The binder covered a largely hydrophobic surface of the toxin CcdB from Xenorhabdus, formed by the target's C-terminal helix, neighbouring strands and a loop. The starting design was an 83-residue minibinder with three helices.

Target sequence: MQFIVYQYKRKESKYSLLIDVQSDIIETPGRRMVIPLIEAYHFSNKVNRHLFPIVQIEHKDYQLLTTELSSIPENVIGEKIADATQWSTSIKDALNLLFWGI

Starting design: MDILTFIALLFFILDNFFEEFFDKMTDKQRKEHEEIYKEVEKLMKEYEKAEEAGELNEKKDKKFRKKFKKLKKRFKAFIKKVQ

In silico complex, binder last:
């Protein structure tokens, strides 16, 4: 579901959380468009906060790794952790920056 | 960026622009947005069919990428007209 944060099932990955950003009207059977989240202390303070905004999930700050946007199989998406809809504007702005910068 | 990811992002940006600027578009502009959207849908379906049939080689993949990039350019020009 769009703007819902999920657990990533691949335990060997450095990314433990994913945010679903796929529009509800787009059908891609078996796949979802997602962005990984990492705890913000792992990321340099020198990054562009408009392209890599901070979202707060369960009282922890996470960096949205917008350039790692990917279409992934649904079967690697785990349990719902949180609803990040309150950050939808910041996420949409980041995705616009990504889209027009490429 | 993977071509399926690019297509999904293009749809996302198309939808958001339409929602934000719908009231500022003429009827002709709303129709042009619909045409761009339908062309992206058509190309996505063609790409998916080619993928399922095992017909995507490097040459065909490049042709699809060029077509999606042309639609991105058309959409950029459209945005400038509305704004």
């Amino acid at each position: 579901m769009q703007f819902i944060v999920y657990q990533y099932k691949r335990k060997e990955s450095k990314y433990s959380l994913l945010i679903d950003v796929q529009s509800d009207i787009i059908e891609t059977p078996g796949r979802r468009m997602v962005i990984p989240l990492i705890e913000a202390y792992h990321f340099s303070n020198k990054v562009n906060r408009h392209l890599f905004p901070i979202v707060q999930i369960e009282h922890k700050d996470y960096q949205l790794l917008t350039t790692e946007l990917s279409s992934i199989p649904e079967n690697v998406i785990g349990e719902k952790i949180a609803d990040a809809t309150q950050w939808s504007t910041s996420i949409k702005d980041a995705l616009n920056l990504l889209f027009w910068g490429i | 960026m993977d071509i399926l990811t690019f297509i999904a992002l293009l749809f996302f940006i198309l939808d958001n622009f339409f929602e934000e600027f719908f009231d500022k578009m003429t009827d002709k502009q709303r129709k042009e947005h619909e045409e761009i959207y339908k062309e992206v849908e058509k190309l996505m379906k063609e790409y998916e069919k080619a993928e399922e049939a095992g017909e995507l080689n490097e040459k065909k993949d490049k042709k699809f990428r060029k077509k999606f990039k042309k639609l991105k350019k058309r959409f950029k020009a459209f945005i400038k007209k509305v704004q």

All structures and binding outcomes were computed, and none was tested experimentally.

In the starting model, binder helix 1 made most of the contacts, setting L9, F12 and I13 against the target helix and A8 against target M33. From binder helix 3, K72, F75, K76 and I79 gathered around target W100. Each trial applied edits to the best design so far, called the parent sequence, and was compared with it. Edits always refer to binder positions.

Trial 1 checked I13V, M44L and A77V in silico and looked like a large downgrade. Binder I13 had rested on target N96, F99 and W100, whereas the other edited residues had no steady contact. The variant could not be placed reliably, so the contacts did not reveal which edit was responsible.

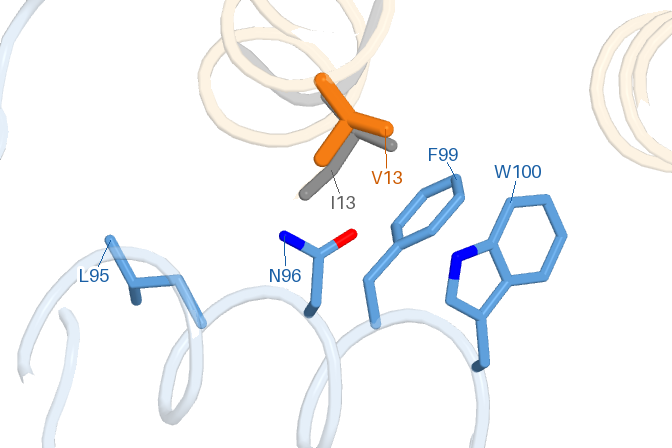
I13V overlaid on the earlier pose near target N96, F99 and W100, with the old side chain gray, the new one orange and target residues blue. The close-ups each come from a single predicted structure, whose polar contacts are dashed; some don't hold up in repeat predictions, and the text doesn't count them.

Following F6Y, L10E and K72E in trial 2, predicted binding was greatly reduced. All three original residues had touched target F99, and K72 had also hydrogen-bonded to its backbone. No dependable pose emerged. Glutamate plausibly suited neither the aromatic ring nor a backbone site that called for a hydrogen-bond donor.

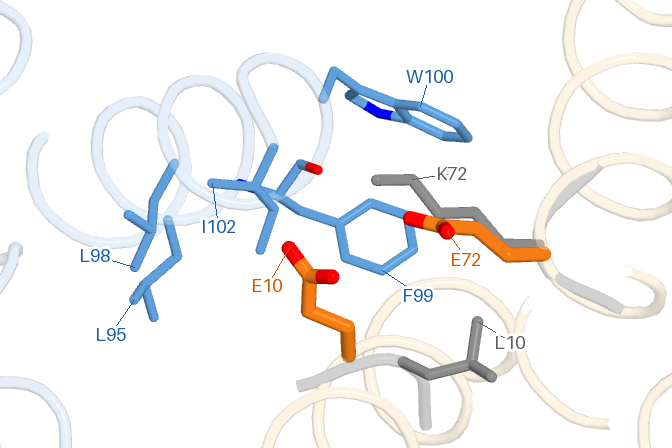
K72E and L10E overlaid on the earlier pose near target F99, W100 and I102.

With the parent sequence as the baseline, N16H, K72R and K76Y in trial 3 lowered predicted affinity. Binder N16 had met target K92, and both binder lysines had lain against target W100. The bulkier replacements may have fitted poorly, although the variant's placement was too uncertain to tell.

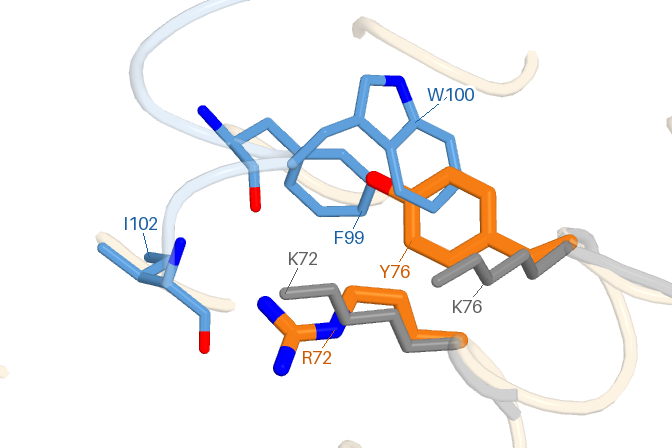
K72R and K76Y overlaid on the earlier pose near target F99, W100 and I102.

For F6V and K76M in trial 4, much weaker binding was computed. Binder F6 had covered target F99 and I102, and K76 had flanked target W100. Removing the ring may have cost hydrophobic coverage, but there was no reliable complex in which to check this.

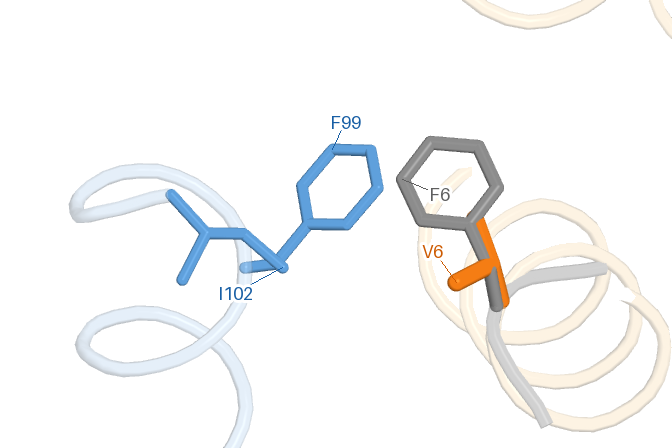
F6V overlaid on the earlier pose near target F99 and I102.

Trial 5 modelled I13L and F75V, which together looked like a downgrade. Both original side chains had leaned on target W100, from binder helices 1 and 3. Altered branching and the loss of a ring could have loosened that packing, though the new contacts remained unresolved.

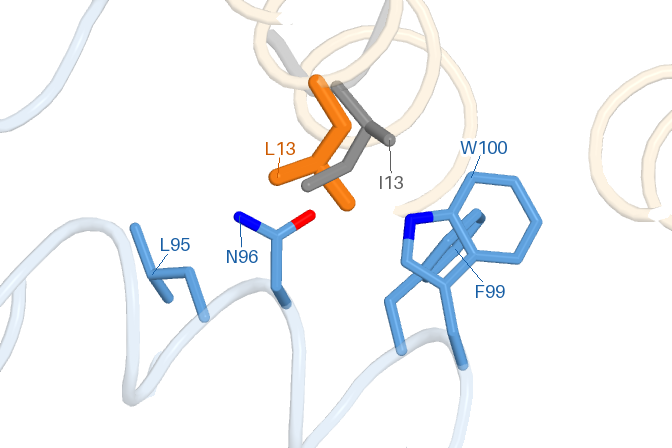
I13L with target L95, N96, F99 and W100.

Following A8I, F11A and I13V in trial 6, predicted binding was greatly enhanced, and the variant became the parent sequence. Binder I8 reached target T28 as well as M33, A11 still touched target I26, and V13 kept only target F99. Binder M1, M44 and F68 gained contacts with target L69, I26 and F99, respectively, while F6 left target F99 and D15 lost its hydrogen bond to target S23. Redistributing bulk along helix 1 may have seated the binder better. No edit could be credited alone, and I13V had also been part of the large loss in trial 1.

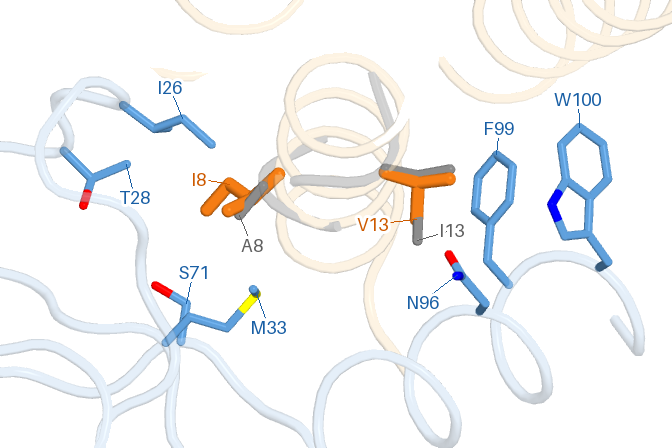
I13V and A8I with target T28, M33, N96, F99 and W100.

Relative to the parent sequence, F12L and E52T in trial 7 raised predicted affinity, and both were carried forward. Binder F12 had contacted target M33, K92 and L95, whereas L12 kept L95 and nestled against target V21, Q22, S23 and I26. Binder D15 regained its hydrogen bond to target S23, and T5 reached target M33. Position 52 in helix 2 had no steady contact before or after, making leucine's fit against the loop the likelier explanation.

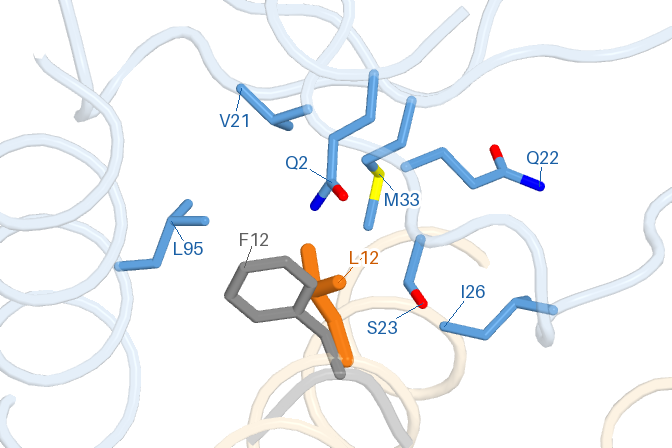
F12L with target V21, Q22, S23, I26, M33 and L95.

The computed result for L12F and K76I in trial 8 was much weaker binding. The restored phenylalanine touched target K92 and L95 but abandoned the loop. Binder I76 stayed on target W100 and Y37 gained packing on target I25, but T5, F68 and K72 lost packing on target M33, F99 and W100, respectively. The ring may have shifted the binder, although K76I could also have contributed.

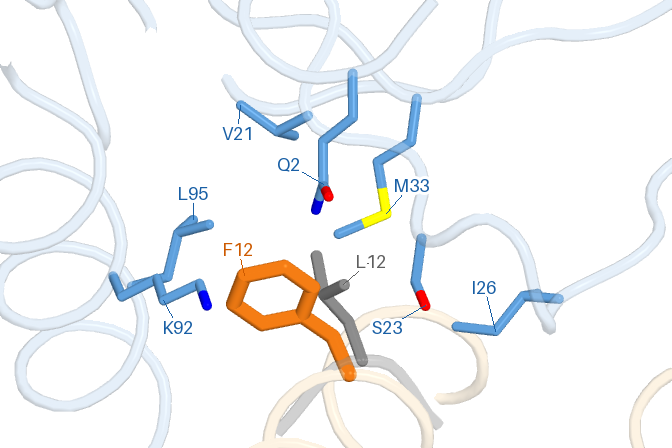
L12F with target V21, S23, I26, K92 and L95.

Checked in silico in trial 9, L10A, D15E and K38D looked about neutral and were not retained. Binder A10 still met target F99, and E15 preserved both the hydrogen bond to target S23 and the packing on I25. Position 38 had no steady contact in either form. A new salt bridge between binder E51 and target R31 may have offset the lost hydrogen bond from binder Y37 to the backbone of target I25.

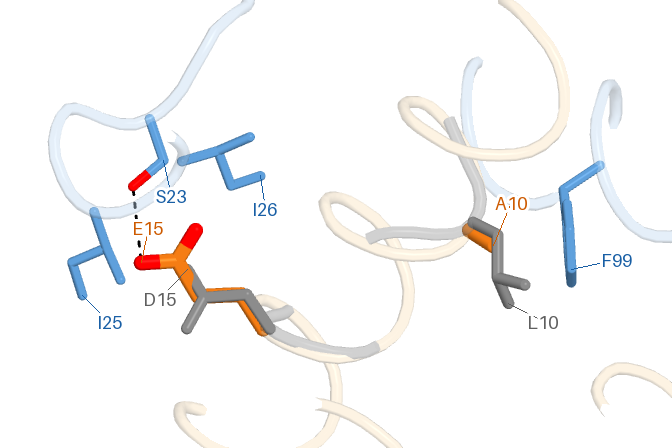
D15E and L10A with target S23, I25 and F99.

Following L12V, E19P and M44W in trial 10, predicted binding fell sharply, leaving no trustworthy pose. Binder L12 and M44 had shared target I26, and E19 had formed a salt bridge with target K92. Valine's shorter reach, proline's lack of charge and tendency to break helices, or tryptophan's bulk could each have done harm.

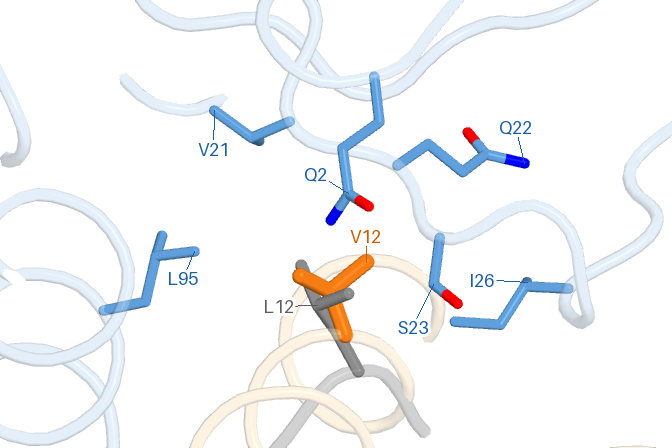
L12V overlaid on the earlier pose near target V21, Q22, S23, I26 and L95.

Against the parent sequence, I8M and V13F in trial 11 greatly lowered predicted affinity. Both positions kept their partners, with M8 adding target S71 and F13 adding target L95 and N96. However, binder T5, L9 and L12 lost target M33, L98 and V21, respectively. The longer side chains may have propped helix 1 away from the surface, gaining contacts at their neighbours' expense.

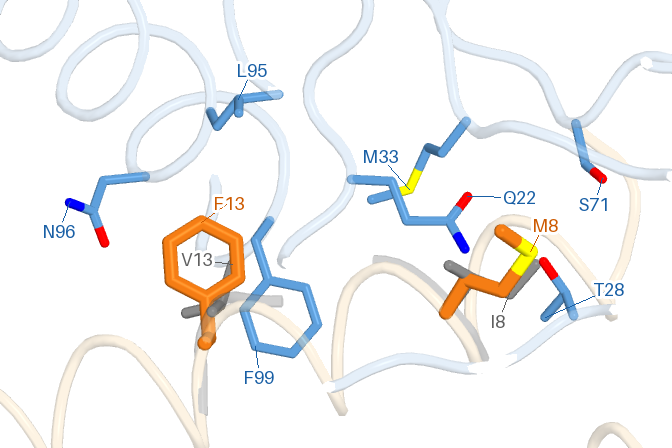
I8M and V13F with target T28, M33, S71, L95, N96 and F99.

For L9V, D15F and F75I in trial 12, computed binding was much weaker. Binder L9 had sat among target L69, L95, L98 and F99, D15 had hydrogen-bonded to target S23, and F75 had spanned target F99 and W100. The new arrangement was uncertain, but smaller hydrophobic side chains and the removal of a hydrogen-bond acceptor were plausible causes.

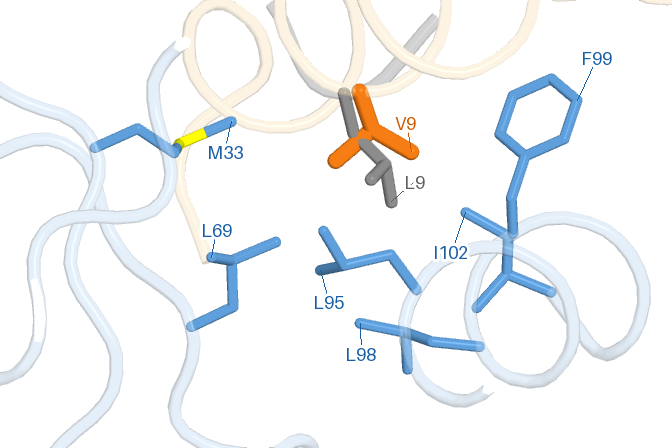
L9V overlaid on the earlier pose near target L69, L95, L98 and F99.

Trial 13 examined M44F, F68Y and K72L in silico and indicated a large downgrade, with no well-defined complex. Binder M44 had touched target I26, and F68 target F99. Leucine could not reproduce the hydrogen bonds from binder K72 to the backbone of target F99 and I102, which may explain part of the loss.

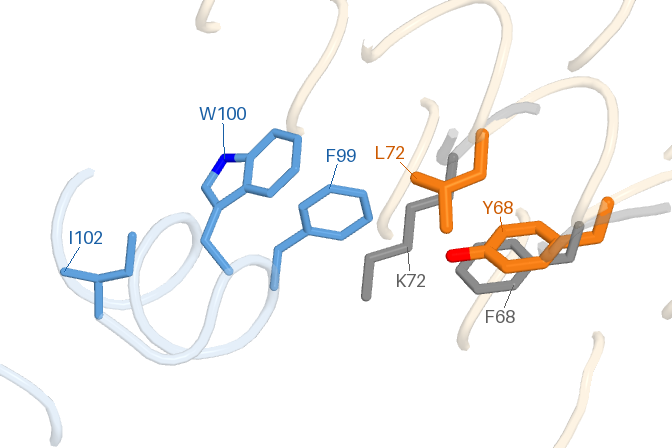
K72L and F68Y with target F99, W100 and I102.

Following L12F, D15S and E48D in trial 14, modelled binding was greatly reduced. Phenylalanine again gave up the target loop, contacting M33 and L95. Binder S15 only grazed target I25 and I26, without the hydrogen bond to S23, and position 48 lost its faint contact with target T28 and P29. Binder E19 also lost its salt bridge to target K92, and T5 left target M33. A poorer hold on the loop probably contributed.

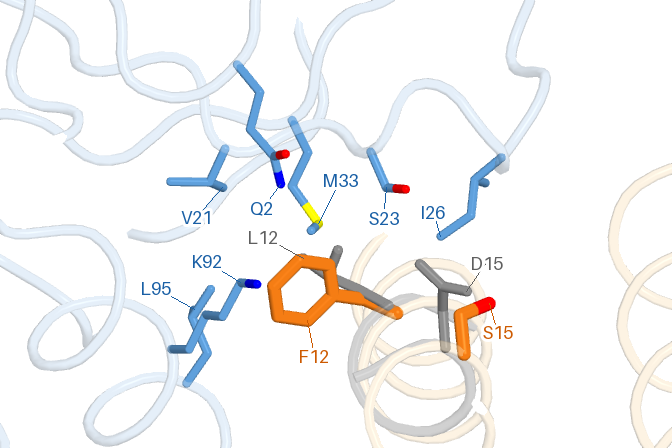
L12F and D15S with target V21, S23, I26, M33 and L95.

With the parent sequence as the baseline, I8A and L9M in trial 15 sharply lowered predicted affinity. Binder A8 kept target M33 but lost T28, and M9 kept target L69, L98 and F99 but lost L95. Although binder D15 gained packing on target S23, L12 and M44 left target I26, and T5 left M33. The branched residues appeared to fill this surface better than small alanine and flexible methionine did together.

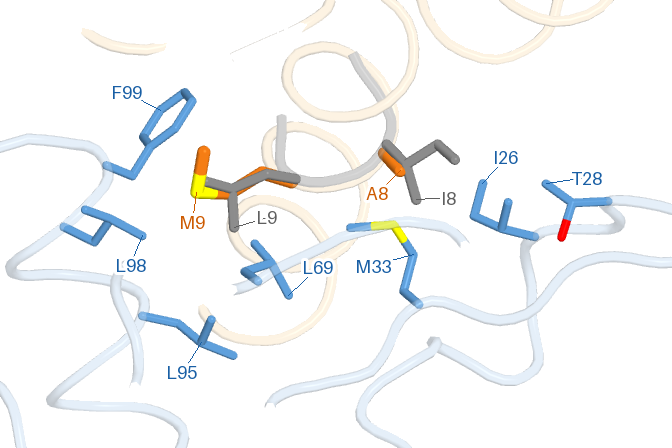
L9M and I8A with target T28, M33, L69, L95, L98 and F99.

Weaker binding was computed for L4A and K72A in trial 16. Binder position 4 no longer rested on target R31. A72 merely brushed target F99, losing lysine's backbone hydrogen bonds and its packing on target W100. Binder T5 and I8 also lost target M33 and T28, respectively, suggesting that the shortened side chains loosened the wider interface.

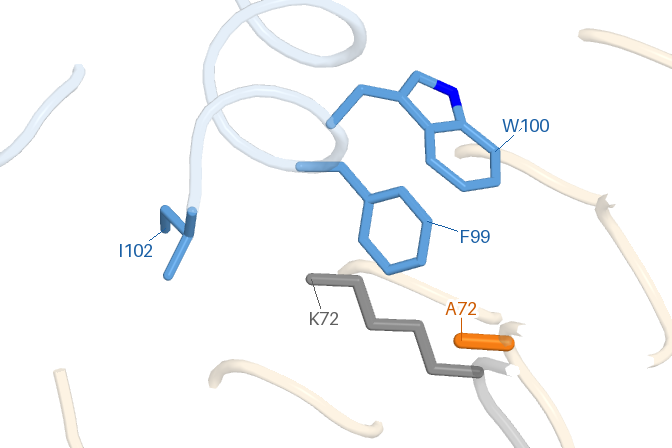
K72A with target F99, W100 and I102.

Trial 17 checked F6V and K76M in silico again, and they looked like a wash, so the parent sequence stood. Binder V6 retained target I102, and M76 retained target W100. The same pair had been very costly in trial 4, when F6 also contacted target F99. With that contact already gone, the ring may have become dispensable.

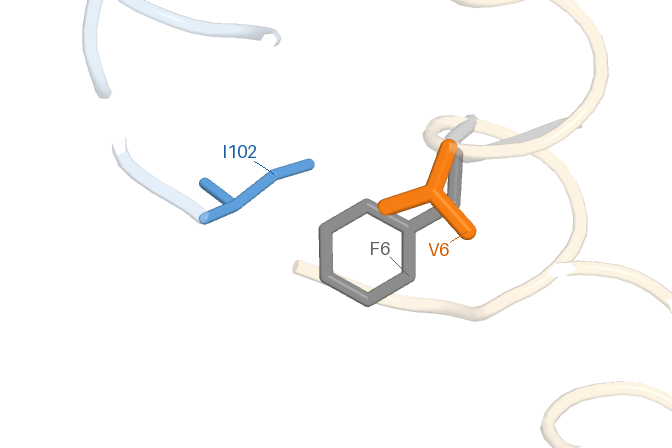
F6V with target I102.

Following L12E, M44V and E48D in trial 18, predicted binding was greatly reduced, and the binder's position was unclear. Binder L12 had lain among target V21, I26 and L95, where burying a charge would probably be costly. M44V may also have withdrawn support from target I26, while E48 had only skimmed target T28 and P29.

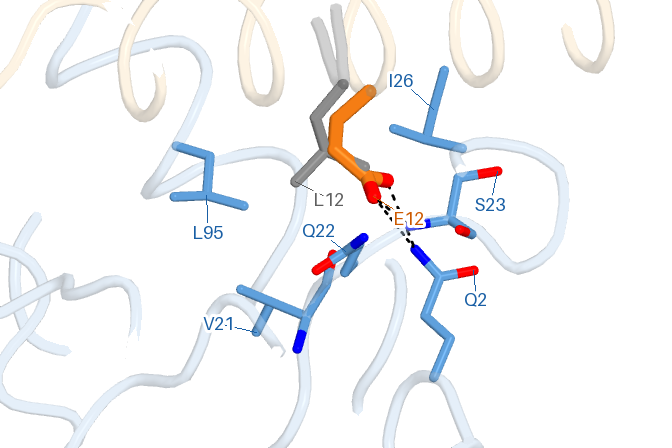
L12E with target V21, Q22, S23, I26 and L95.

The best design overall came from trial 7. It carried A8I, F11A, F12L, I13V and E52T, had a confidently modelled interface, and was predicted to bind far better than the start.

Final design: MDILTFIILLALVLDNFFEEFFDKMTDKQRKEHEEIYKEVEKLMKEYEKAETAGELNEKKDKKFRKKFKKLKKRFKAFIKKVQ

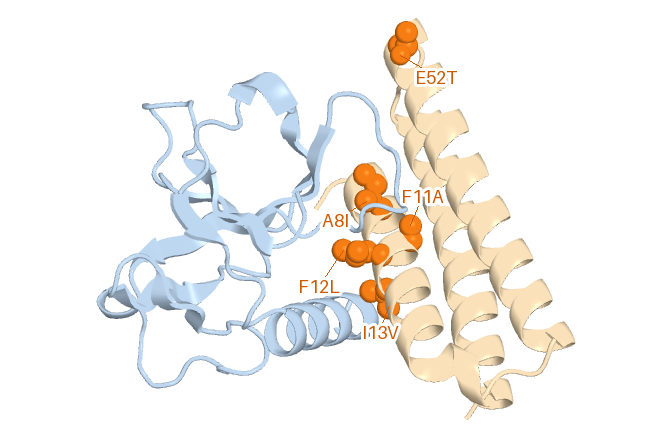
The final complex, with the target pale blue, the binder pale orange and side chains that differ from the start as orange spheres.

For this target, the predictions favored medium-sized, branched hydrophobic residues along binder helix 1: I8 on target T28 and M33, L9 among L69, L95, L98 and F99, L12 between the loop and L95, and V13 on F99. Around them, the favored design had hydrogen bonds from binder T5 to the backbone of target S71 and from an acidic residue at 15 to target S23, plus a salt bridge from E19 to target K92. In helix 3, the predictions favored K72 bonding to the target's C-terminal backbone, with F68, F75 and I79 covering the patch formed by target F99 and W100.

Binder positions 6, 10 and 76 tolerated some change in the final background. The predictions disfavored variants with phenylalanine, valine or glutamate at 12, methionine or alanine at 8, phenylalanine at 13, or any tested replacement of L9 or K72. Because edits always came in groups, these preferences for individual positions remained inferences.